Mutations in an antibody Fv against Mycobacterium tuberculosis single-stranded DNA-binding protein

Target, the SSB domain: MAGDTTITIVGNLTADPELRFTPSGAAVANFTVASTPRIYDRQTGEWKDGEALFLRCNIWREAAENVAESLTRGARVIVSGRLKQRSFETREGEKRTVIEVEVDEIGPSL

Starting Fv: VH: QVQLVQSGAEVKKPGSSVKVSCKASGGSFSDQEISWVRQAPGQGLEYLGWIDIDDGEKKYNEKFKGRVTITADKSTSTAYMELSSLRSEDTAVYYCARDDGDKPEEWGLPYWGQGTMVTVSS VL: DVVMTQSPLSLPVTLGQPASISCRSSQSLYHRLIGNLLYWFQQRPGQSPRRLIYKATNRDSGVPDRFSGSGSGTDFTLKISRVEAEDVGVYYCMQLRQAPITFGQGTKLEIK

Structure prediction before any mutation:
């Protein structure tokens, strides 16, 4: 899509994908990918895990069913997709913003 | 927590149209998806259609064959249902309902609006 | 469309006694990766529907444990172990297995 921001992320599923059907009949699977960088700790002289980046991913239709059947918690994946910002209003009237990935391609990272 | 607030009751004449709003607030990171369901007095529940507020994708129950139009305003998190060519049998309470989240307990219409009474009479 | 058939349509019950409501679908509601896409709703007089059970057997938060769902495939049951006065209303099953979503006709629970 014109104007879309694409991203590629490598990481691990934090839980099994959740598969559902929408009321329209489309399949969708939701999952979160944790990407944990390795950073050098100057105090110890060793590499260690940095702050994990967690990205919620959505994948649709036939690919959703394939993901739910094929991937489980801990699976290491490469995800390519489009960033989507969603804004919503809390009950108290506060505006909140979240970022998700609409997945175009996913595969195991071997 | 998800909250759905609908517009107020309406009295309409046969042949006219009605547009009911449903403002969504609260919830989680999931897509904002709104289903419309109606209930004629003393009758059961009848599905009208569905919309994804974020991208405007929609799907209608074929029974209403071009009489129902479902739209959304993403900036206000509001869905709208318009029913045209009203007949007396369209007298009903119209509900919006939605999913909220990525977990199984949040799917299958766990959240409903308060309902909007539409009365069609001459 | 998937036809959802409830029985009985009218269910008078004595307070404190059990109640049982049947829902039968014209097609299987089972999905190998998801389970049974069958949902139960309660509608008290003058109120919006309230979901009680999701995926056939899972009780929603805040729903009393006297409510339970069972069944699989095409035959499902909602049970109330001891009916209370607040349980008066109409109960609906709903399927989400195949679009369009469809509801049962409703079962009106009344106190004798």
């Amino acid at each position: 899509m014109a104007g879309d921001t694409t991203i590629t992320i490598v990481g691990n599923l934090t839980a099994d994908p959740e598969l559902r059907f929408t009321p329209s009949g489309a399949a969708v699977a939701n999952f979160t990918v944790a990407s944990t960088p390795r950073i050098y700790d100057r105090q110890t002289g060793e590499w260690k895990d940095g702050e994990a980046l967690f990205l919620r991913c959505n994948i649709w239709r036939e690919a959703a069913e394939n993901v739910a059947e094929s991937l489980t918690r801990g699976a290491r994946v490469i995800v390519s997709g489009r960033l989507k910002q969603r804004s919503f209003e809390t009950r108290e009237g506060e505006k909140r913003t979240v970022i998700e990935v609409e997945v175009d391609e996913i595969g195991p990272s071997l | 927590q998800v909250q759905l607030v609908q517009s107020g009751a309406e009295v309409k004449k046969p042949g006219s149209s009605v547009k009911v709003s449903c403002k969504a607030s609260g919830g989680s990171f999931s897509d904002q998806e709104i289903s419309w369901v109606r209930q004629a007095p003393g009758q059961g529940l009848e599905y009208l259609g569905w919309i994804d507020i974020d991208d405007g994708e929609k799907k209608y129950n074929e029974k209403f064959k071009g009489r129902v139009t479902i739209t959304a305003d993403k900036s206000t998190s509001t869905a709208y249902m318009e029913l045209s060519s009203l007949r007396s049998e369209d007298t009903a309470v119209y509900y919006c309902a939605r999913d909220d989240g990525d977990k199984p307990e949040e799917w299958g219409l766990p959240y409903w609006g308060q309902g909007t009474m539409v009365t069609v009479s001459s | 469309d998937v036809v959802m058939t409830q029985s009985p349509l009218s269910l008078p019950v004595t307070l404190g006694q059990p109640a049982s409501i049947s829902c039968r679908s014209s097609q299987s509601l089972y999905h190998r990766l998801i389970g049974n896409l069958l949902y139960w709703f309660q509608q008290r007089p003058g109120q919006s529907p309230r979901r009680l059970i999701y995926k056939a057997t899972n009780r929603d938060s805040g729903v009393p444990d006297r409510f339970s769902g069972s069944g699989s495939g095409t035959d499902f049951t909602l049970k109330i172990s001891r009916v209370e006065a607040e349980d008066v209303g109409v109960y609906y099953c709903m399927q989400l297995r195949q679009a369009p979503i469809t509801f049962g006709q409703g079962t009106k629970l009344e106190i004798k």

Binder residues are marked HC (heavy chain) or LC (light chain) and numbered sequentially along each chain; unmarked residues belong to the target. All structures and effects on binding were computed, not measured.

The starting Fv covered the target's L19, F21 and P23 with largely nonpolar side chains, many from the LC. Acidic HC residues paired with R20, R56, R61 and R86, while LC R32 paired with E69. Each candidate was built on and compared with the baseline, the best design up to that point.

(1) The mutations were F to P at HC position 29, D to T at LC 60 and R to L at LC 97. HC F29 had rested against R56 and V98, and LC R97 against F21; LC D60 had no stable contact. The candidate likely won on binding and became the baseline. HC P29 lay against F88 and V98, and HC S30 gained hydrogen bonds to R56 and E100. Proline may have reshaped CDR-H1 favorably, although its effect was not isolated.

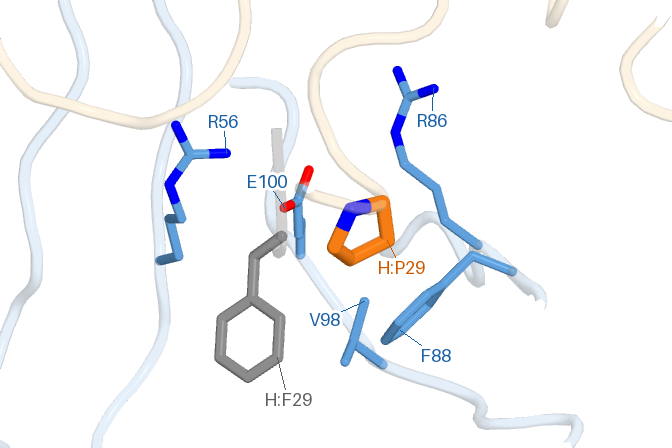
F to P at HC 29 near R56, F88 and V98, with the old side chain gray, the new one orange and target residues blue. In every panel, a dashed line is a polar contact in that particular model; the description keeps to bonds found in a majority of the models.

(2) P to A at HC 29 was combined with D to E at HC 54 and L to R at LC 97. HC P29 had contacted F88 and V98, HC D54 had paired with K84 and R86, and LC L97 had grazed F21. The mutations seemed not to matter for predicted binding and were dropped. Alanine retained both nonpolar contacts, and a new salt bridge from HC D52 to R86 may have offset those lost at HC 54.

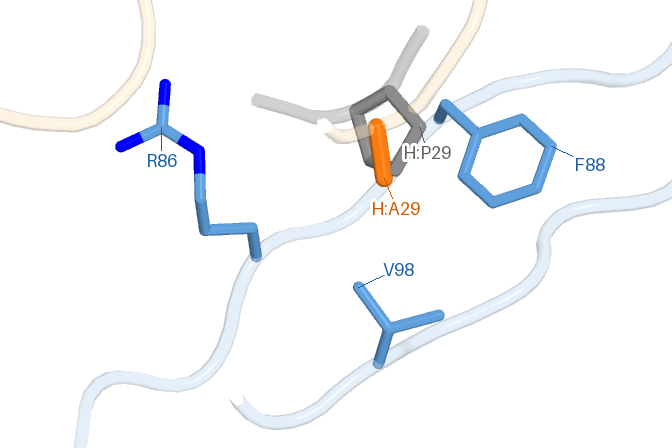
P to A at HC 29, with R86, F88 and V98.

(3) This candidate carried D to E at HC 54, D to S at HC 55 and T to S at LC 57. Only HC D54 had engaged the target, at K84 and R86. Predicted affinity was about the same, and the baseline stood. HC E54 still leaned on R86 but formed neither salt bridge, suggesting that these were dispensable here.

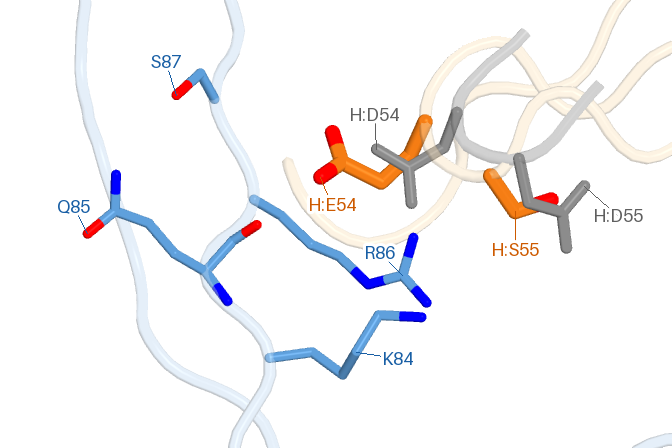
D to E at HC 54 and D to S at HC 55, with K84 through S87.

(4) P to A at HC 29 and D to E at HC 54 returned with D to L at HC 102. HC P29 had contacted F88 and V98, HC D54 had bridged K84 and R86, and HC D102 had paired with R56. The computed verdict was an impaired binder. Leucine settled against N30 and R56, while HC S30 lost both hydrogen bonds. Candidate 2 had tolerated that loss, so the cause remained unclear.

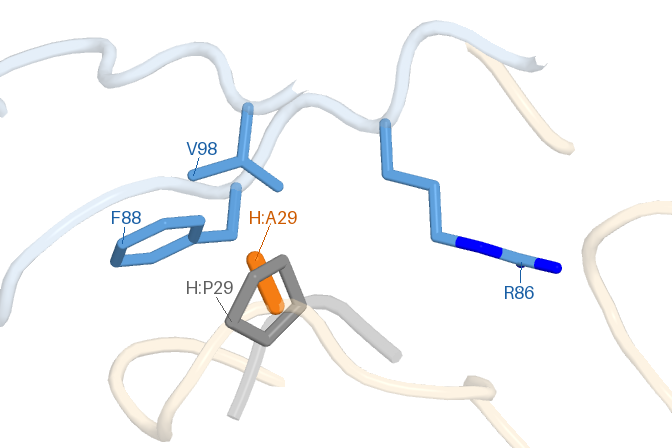
P to A at HC 29, beside R86, F88 and V98.

(5) The mutations were E to D at HC 33, W to E at HC 107 and L to I at LC 96. HC E33 had paired with R20, HC W107 had covered E18 through R20, and LC L96 had contacted P23. Predicted binding went down. HC D33 and LC I96 scarcely reached the target, and HC E107 gave up E18 and L19 while hydrogen-bonding to the F21 backbone. Poorer coverage of this strand was a plausible cause.

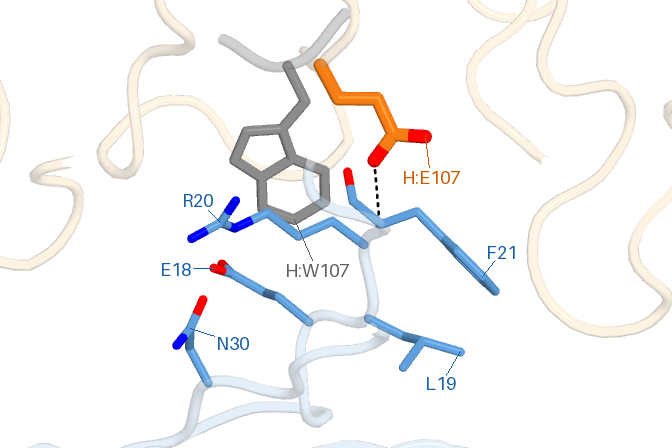
W to E at HC 107, with E18 through F21.

(6) W to N at HC 50 accompanied P to Y at HC 104 and R to Y at LC 32. HC W50 had covered P23 and S24, HC P104 had touched E18, and LC R32 had paired with E69. The candidate was expected to grip about as tightly as the baseline, which was retained. HC N50 kept only S24, and HC E33 lost its R20 salt bridge. Hydrogen bonds from HC Y104 to the L19 backbone and LC Y32 to E69 may have compensated.

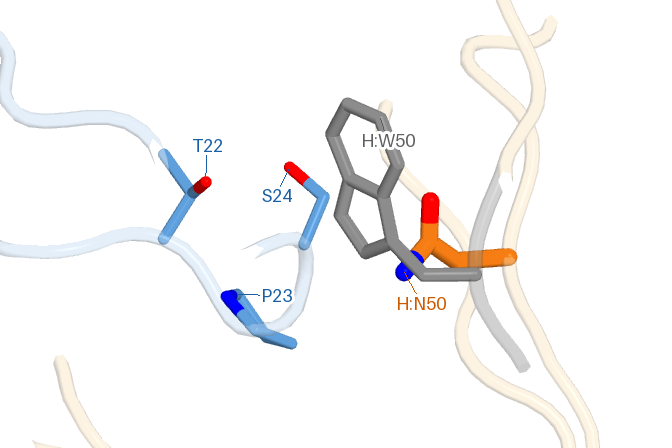
W to N at HC 50, with T22, P23 and S24.

(7) This candidate carried P to D at HC 29, E to L at HC 33 and L to Y at LC 96. HC P29 had contacted F88 and V98, HC E33 had engaged R20 and T22, and LC L96 had met P23. It likely lost on binding by a wide margin. HC D29 gained a salt bridge to R56, but HC L33 only skimmed the target, and HC D31 left R20 and approached E100. Lost pairing with R20 and repulsion between acids probably contributed.

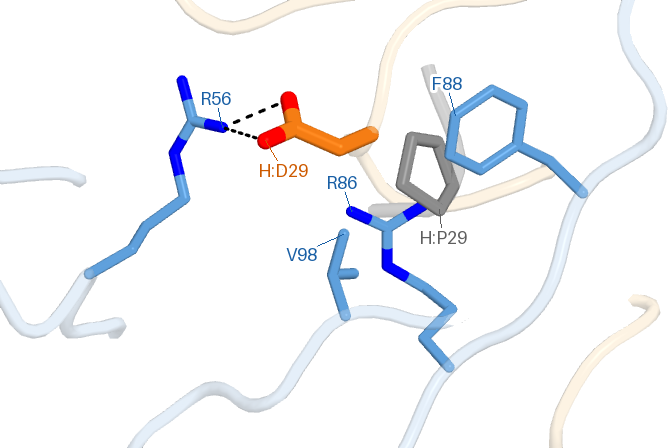
P to D at HC 29, with R56, R86, F88 and V98.

(8) D to E at HC 54 and D to S at HC 55 were joined by R to H at LC 32. HC D54 had bridged K84 and R86, LC R32 had paired with E69, and HC D55 had no stable partner. The set seemed to make little difference to modelled binding and was not kept. All three salt bridges disappeared, suggesting that they were expendable or offset by a new one between HC D31 and R86.

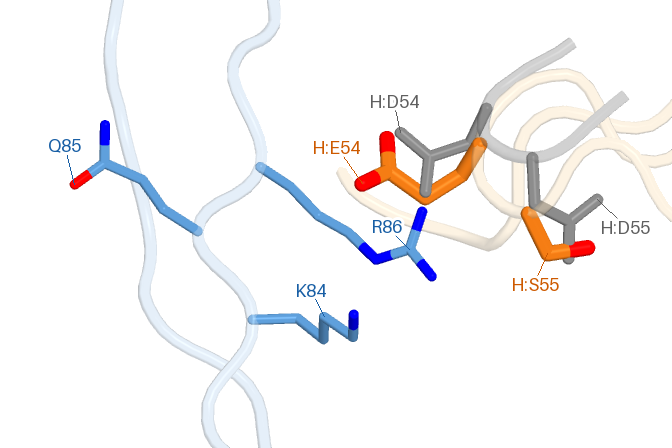
D to E at HC 54 and D to S at HC 55, with K84, Q85 and R86.

(9) The HC received Q to N at position 32, D to L at 102 and K to S at 103. HC Q32 had grazed R86, HC D102 had paired with R56, and HC K103 had no lasting contact. Predicted affinity was slightly higher, making this the baseline. HC N32 hydrogen-bonded to R86, HC L102 lay against N30 and R56, and HC S28 bonded to R86 and E100. Together these gains may have narrowly outweighed the lost salt bridge.

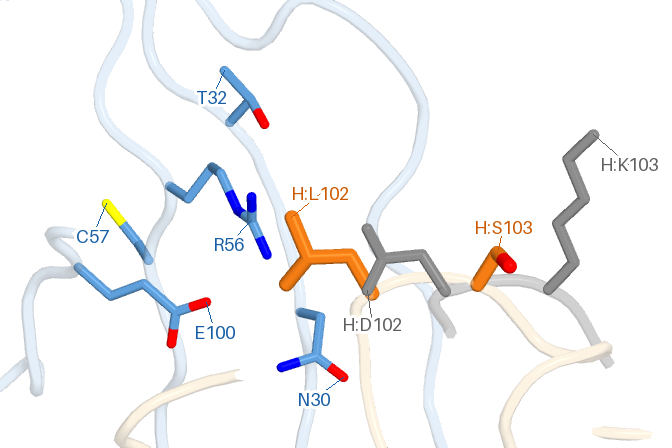
D to L at HC 102 and K to S at HC 103, with N30, R56 and E100.

(10) The HC mutations were S to F at position 30, L to D at 102 and S to D at 103. HC S30 had hydrogen-bonded to E100 and HC L102 had contacted N30 and R56; HC S103 had no partner. The prediction was an impaired binder. The Fv shifted, HC F30 lay across R56, V98 and E100, and HC S28 lost both bonds. HC D102 regained the R56 salt bridge but sat near E18, so both added bulk and charge repulsion were possible causes.

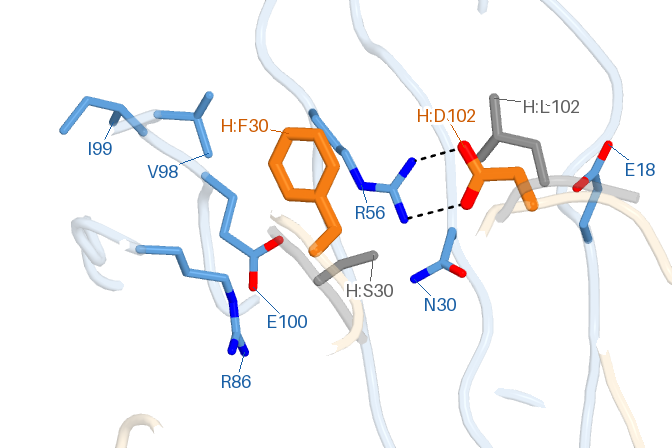
S to F at HC 30 and L to D at HC 102 near E18, R56 and E100, with the old binder superimposed on the new pose.

(11) This candidate combined D to E at HC 54, D to S at HC 55 and S to T at HC 103. Only HC D54 had a stable partner, K84. Computed binding fell. HC E54 paired with R86 instead, HC P29 lost K84 and Q85, and HC S28 lost E100. The first two mutations had been tolerated earlier, so either threonine or the altered baseline might have made the difference.

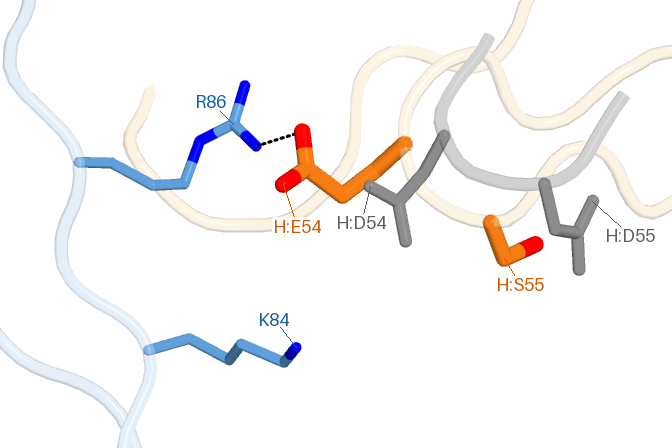
D to E at HC 54 and D to S at HC 55, with K84 and R86.

(12) The mutations were E to G at HC 106, P to G at HC 110 and Q to E at LC 98. None of the old residues had consistently touched the target. The candidate was predicted to grip more tightly and became the baseline. The new residues also lacked stable contacts, but HC D99 reached P23, HC L102 reached V98, and the HC G101 backbone bonded to R56. The glycines may have let CDR-H3 settle differently, though no mutation could be credited alone.

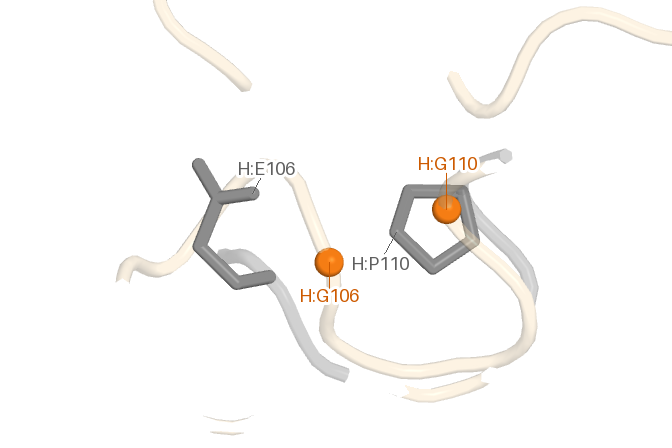
E to G at HC 106 and P to G at HC 110, with no target residue near enough to draw.

(13) E to S at HC 33 came with K to F at LC 55 and L to E at LC 96. HC E33 had hydrogen-bonded to T22 and S24, LC K55 had brushed L19, and LC L96 had contacted F21 and P23. The candidate likely lost heavily on binding. It could not be placed reliably on the target, so its contacts were unknown. Shortening a hydrogen-bonding side chain and putting charge against a nonpolar patch were both plausible causes.

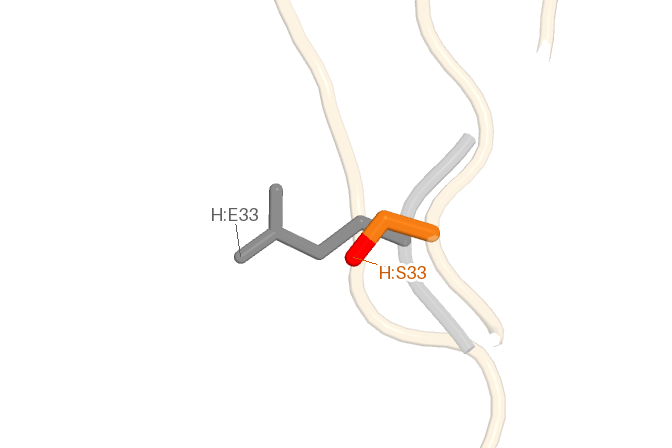
E to S at HC 33, with the old binder superimposed on the new pose and no target residue near enough to draw.

(14) This candidate carried D to S at HC 55, G to I at HC 101 and R to H at LC 32. HC D55 had no partner, the HC G101 backbone had bonded to R56, and LC R32 had paired with E69. The set seemed to hurt predicted binding. HC I101 contacted R20, V28, N30 and W60, but HC D31 lost R20 and R86. Since the other two mutations had been tolerated in candidate 8, isoleucine may have crowded CDR-H1.

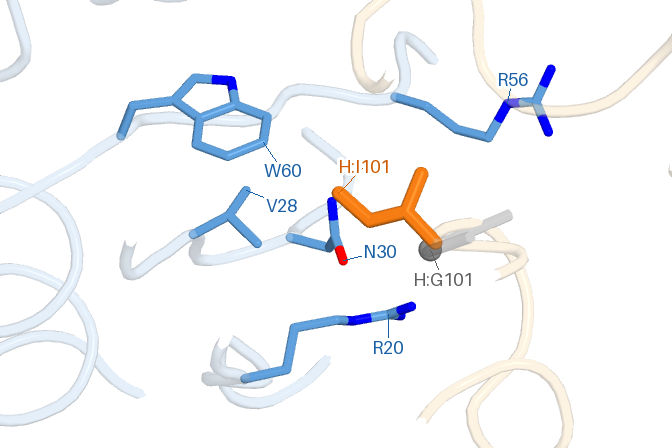
G to I at HC 101, with R20, V28, N30, R56 and W60.

(15) The HC received P to S at position 29, N to Q at 32 and S to I at 103. HC P29 had nestled among K84, Q85, R86, V98 and E100, and HC N32 had bonded to R86; HC S103 had no partner. Modelled affinity was lower. HC S29 hydrogen-bonded to N58, E100 and E102, but HC Q32 hardly reached R86, and HC S28 and HC D31 lost their backbone bonds to it. The new polar contacts apparently did not make up for the lost packing and hold on R86.

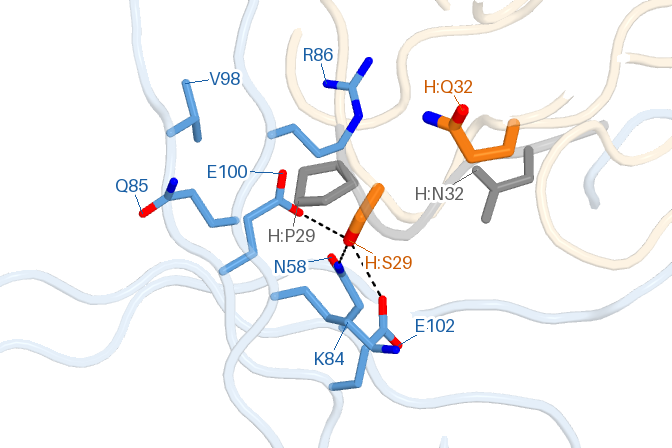
P to S at HC 29 and N to Q at HC 32, with N58, R86, E100 and E102.

(16) The mutations were P to H at HC 29, D to W at HC 31 and I to Y at LC 101. HC P29 had occupied the same niche, HC D31 had linked R20 and R86, and LC I101 had touched P23. The computed verdict was a severely impaired binder. The Fv shifted, placing HC H29 on F88 and V98 and HC W31 on R20 and N30, while LC Y101 kept P23. The larger CDR-H1 residues probably fitted poorly, and tryptophan could not replace the salt bridge.

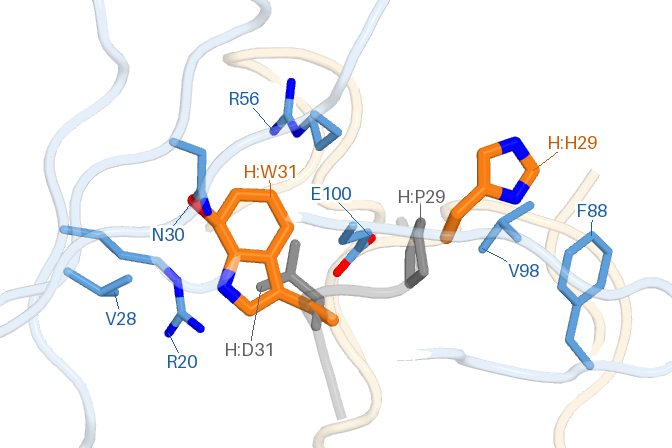
P to H at HC 29 and D to W at HC 31 near R20, N30, F88 and V98, with the old binder superimposed on the new pose.

(17) P to F at HC 29 was combined with D to N at HC 100 and R to H at LC 32. HC P29 had contacted K84 through R86, V98 and E100, HC D100 had grazed R20, and LC R32 had paired with E69. Predicted binding declined. Phenylalanine kept all of proline's partners except V98, but neither HC N100 nor LC H32 held a contact, and HC D31 lost its bond to R86. Several small losses may have accumulated.

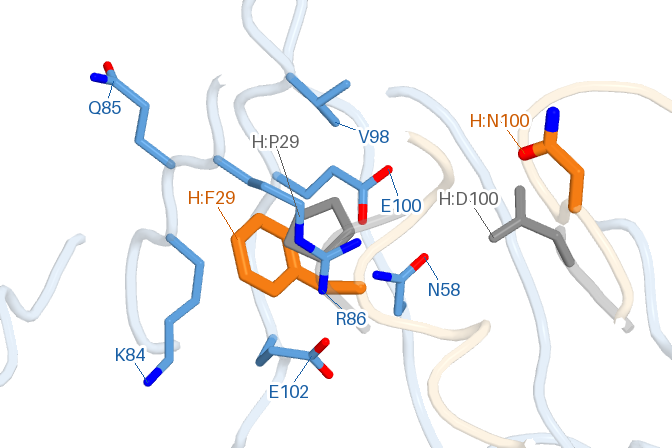
P to F at HC 29 and D to N at HC 100, with K84, R86, V98 and E100.

(18) This candidate carried G to I at HC 26, P to D at HC 29 and R to K at LC 32. The HC G26 backbone had bonded to R86, HC P29 had filled its niche beside E100, and LC R32 had paired with E69. The Fv was expected to grip far more loosely. Lysine preserved the salt bridge, but HC I26 only brushed S87, HC D29 contacted just F88, and HC S28 lost R86 and E100. Replacing glycine and proline probably altered the shape of CDR-H1.

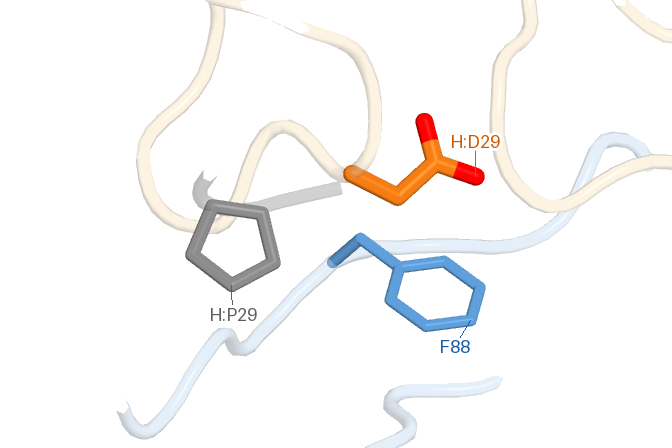
P to D at HC 29 near F88, with the old binder superimposed on the new pose.

Candidate 12 was the best design overall, adding its mutations to those of candidates 1 and 9. It was predicted to bind far better than the starting Fv, and its interface was modelled with confidence.

Final Fv: VH: QVQLVQSGAEVKKPGSSVKVSCKASGGSPSDNEISWVRQAPGQGLEYLGWIDIDDGEKKYNEKFKGRVTITADKSTSTAYMELSSLRSEDTAVYYCARDDGLSPEGWGLGYWGQGTMVTVSS VL: DVVMTQSPLSLPVTLGQPASISCRSSQSLYHRLIGNLLYWFQQRPGQSPRRLIYKATNRTSGVPDRFSGSGSGTDFTLKISRVEAEDVGVYYCMQLLEAPITFGQGTKLEIK

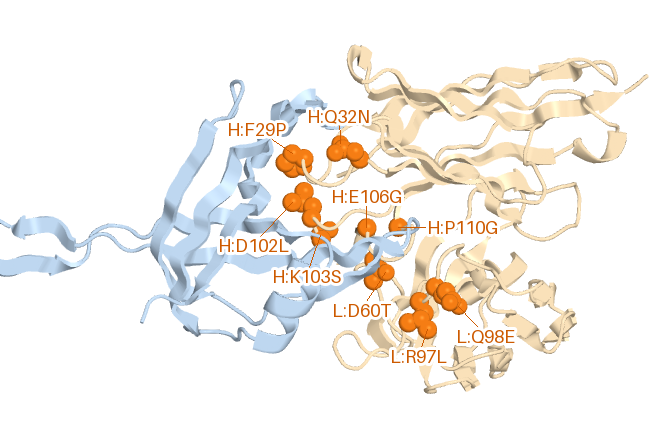
The final complex, with the target pale blue, the binder pale orange and side chains that differ from the start shown as orange spheres.

The predictions favored a compact CDR-H1 fitted against R86 and E100: glycine at HC 26, proline at HC 29, small hydrogen-bonding residues at HC 28, 30 and 32, and aspartate at HC 31, which shared R20 with HC D99. In CDR-H3 they favored glycine at HC 101, 106 and 110, with leucine at HC 102 against V98 and tryptophan at HC 107 against E18. The stretch from L19 to S24 was best matched by aliphatic residues at LC 33, 34, 37, 96 and 101, and by a glutamate at HC 33 long enough to bond with T22 and S24. Salt bridges from HC 54 and LC 32 appeared less important.

Because mutations were always grouped, these preferences remained inferences; HC 33 and LC 96, in particular, never changed separately. The predictions argued against replacing that pair, adding bulk at HC 26, 29, 30, 31 or 101, or placing aspartate at HC 29, even where the new side chain gained contacts of its own.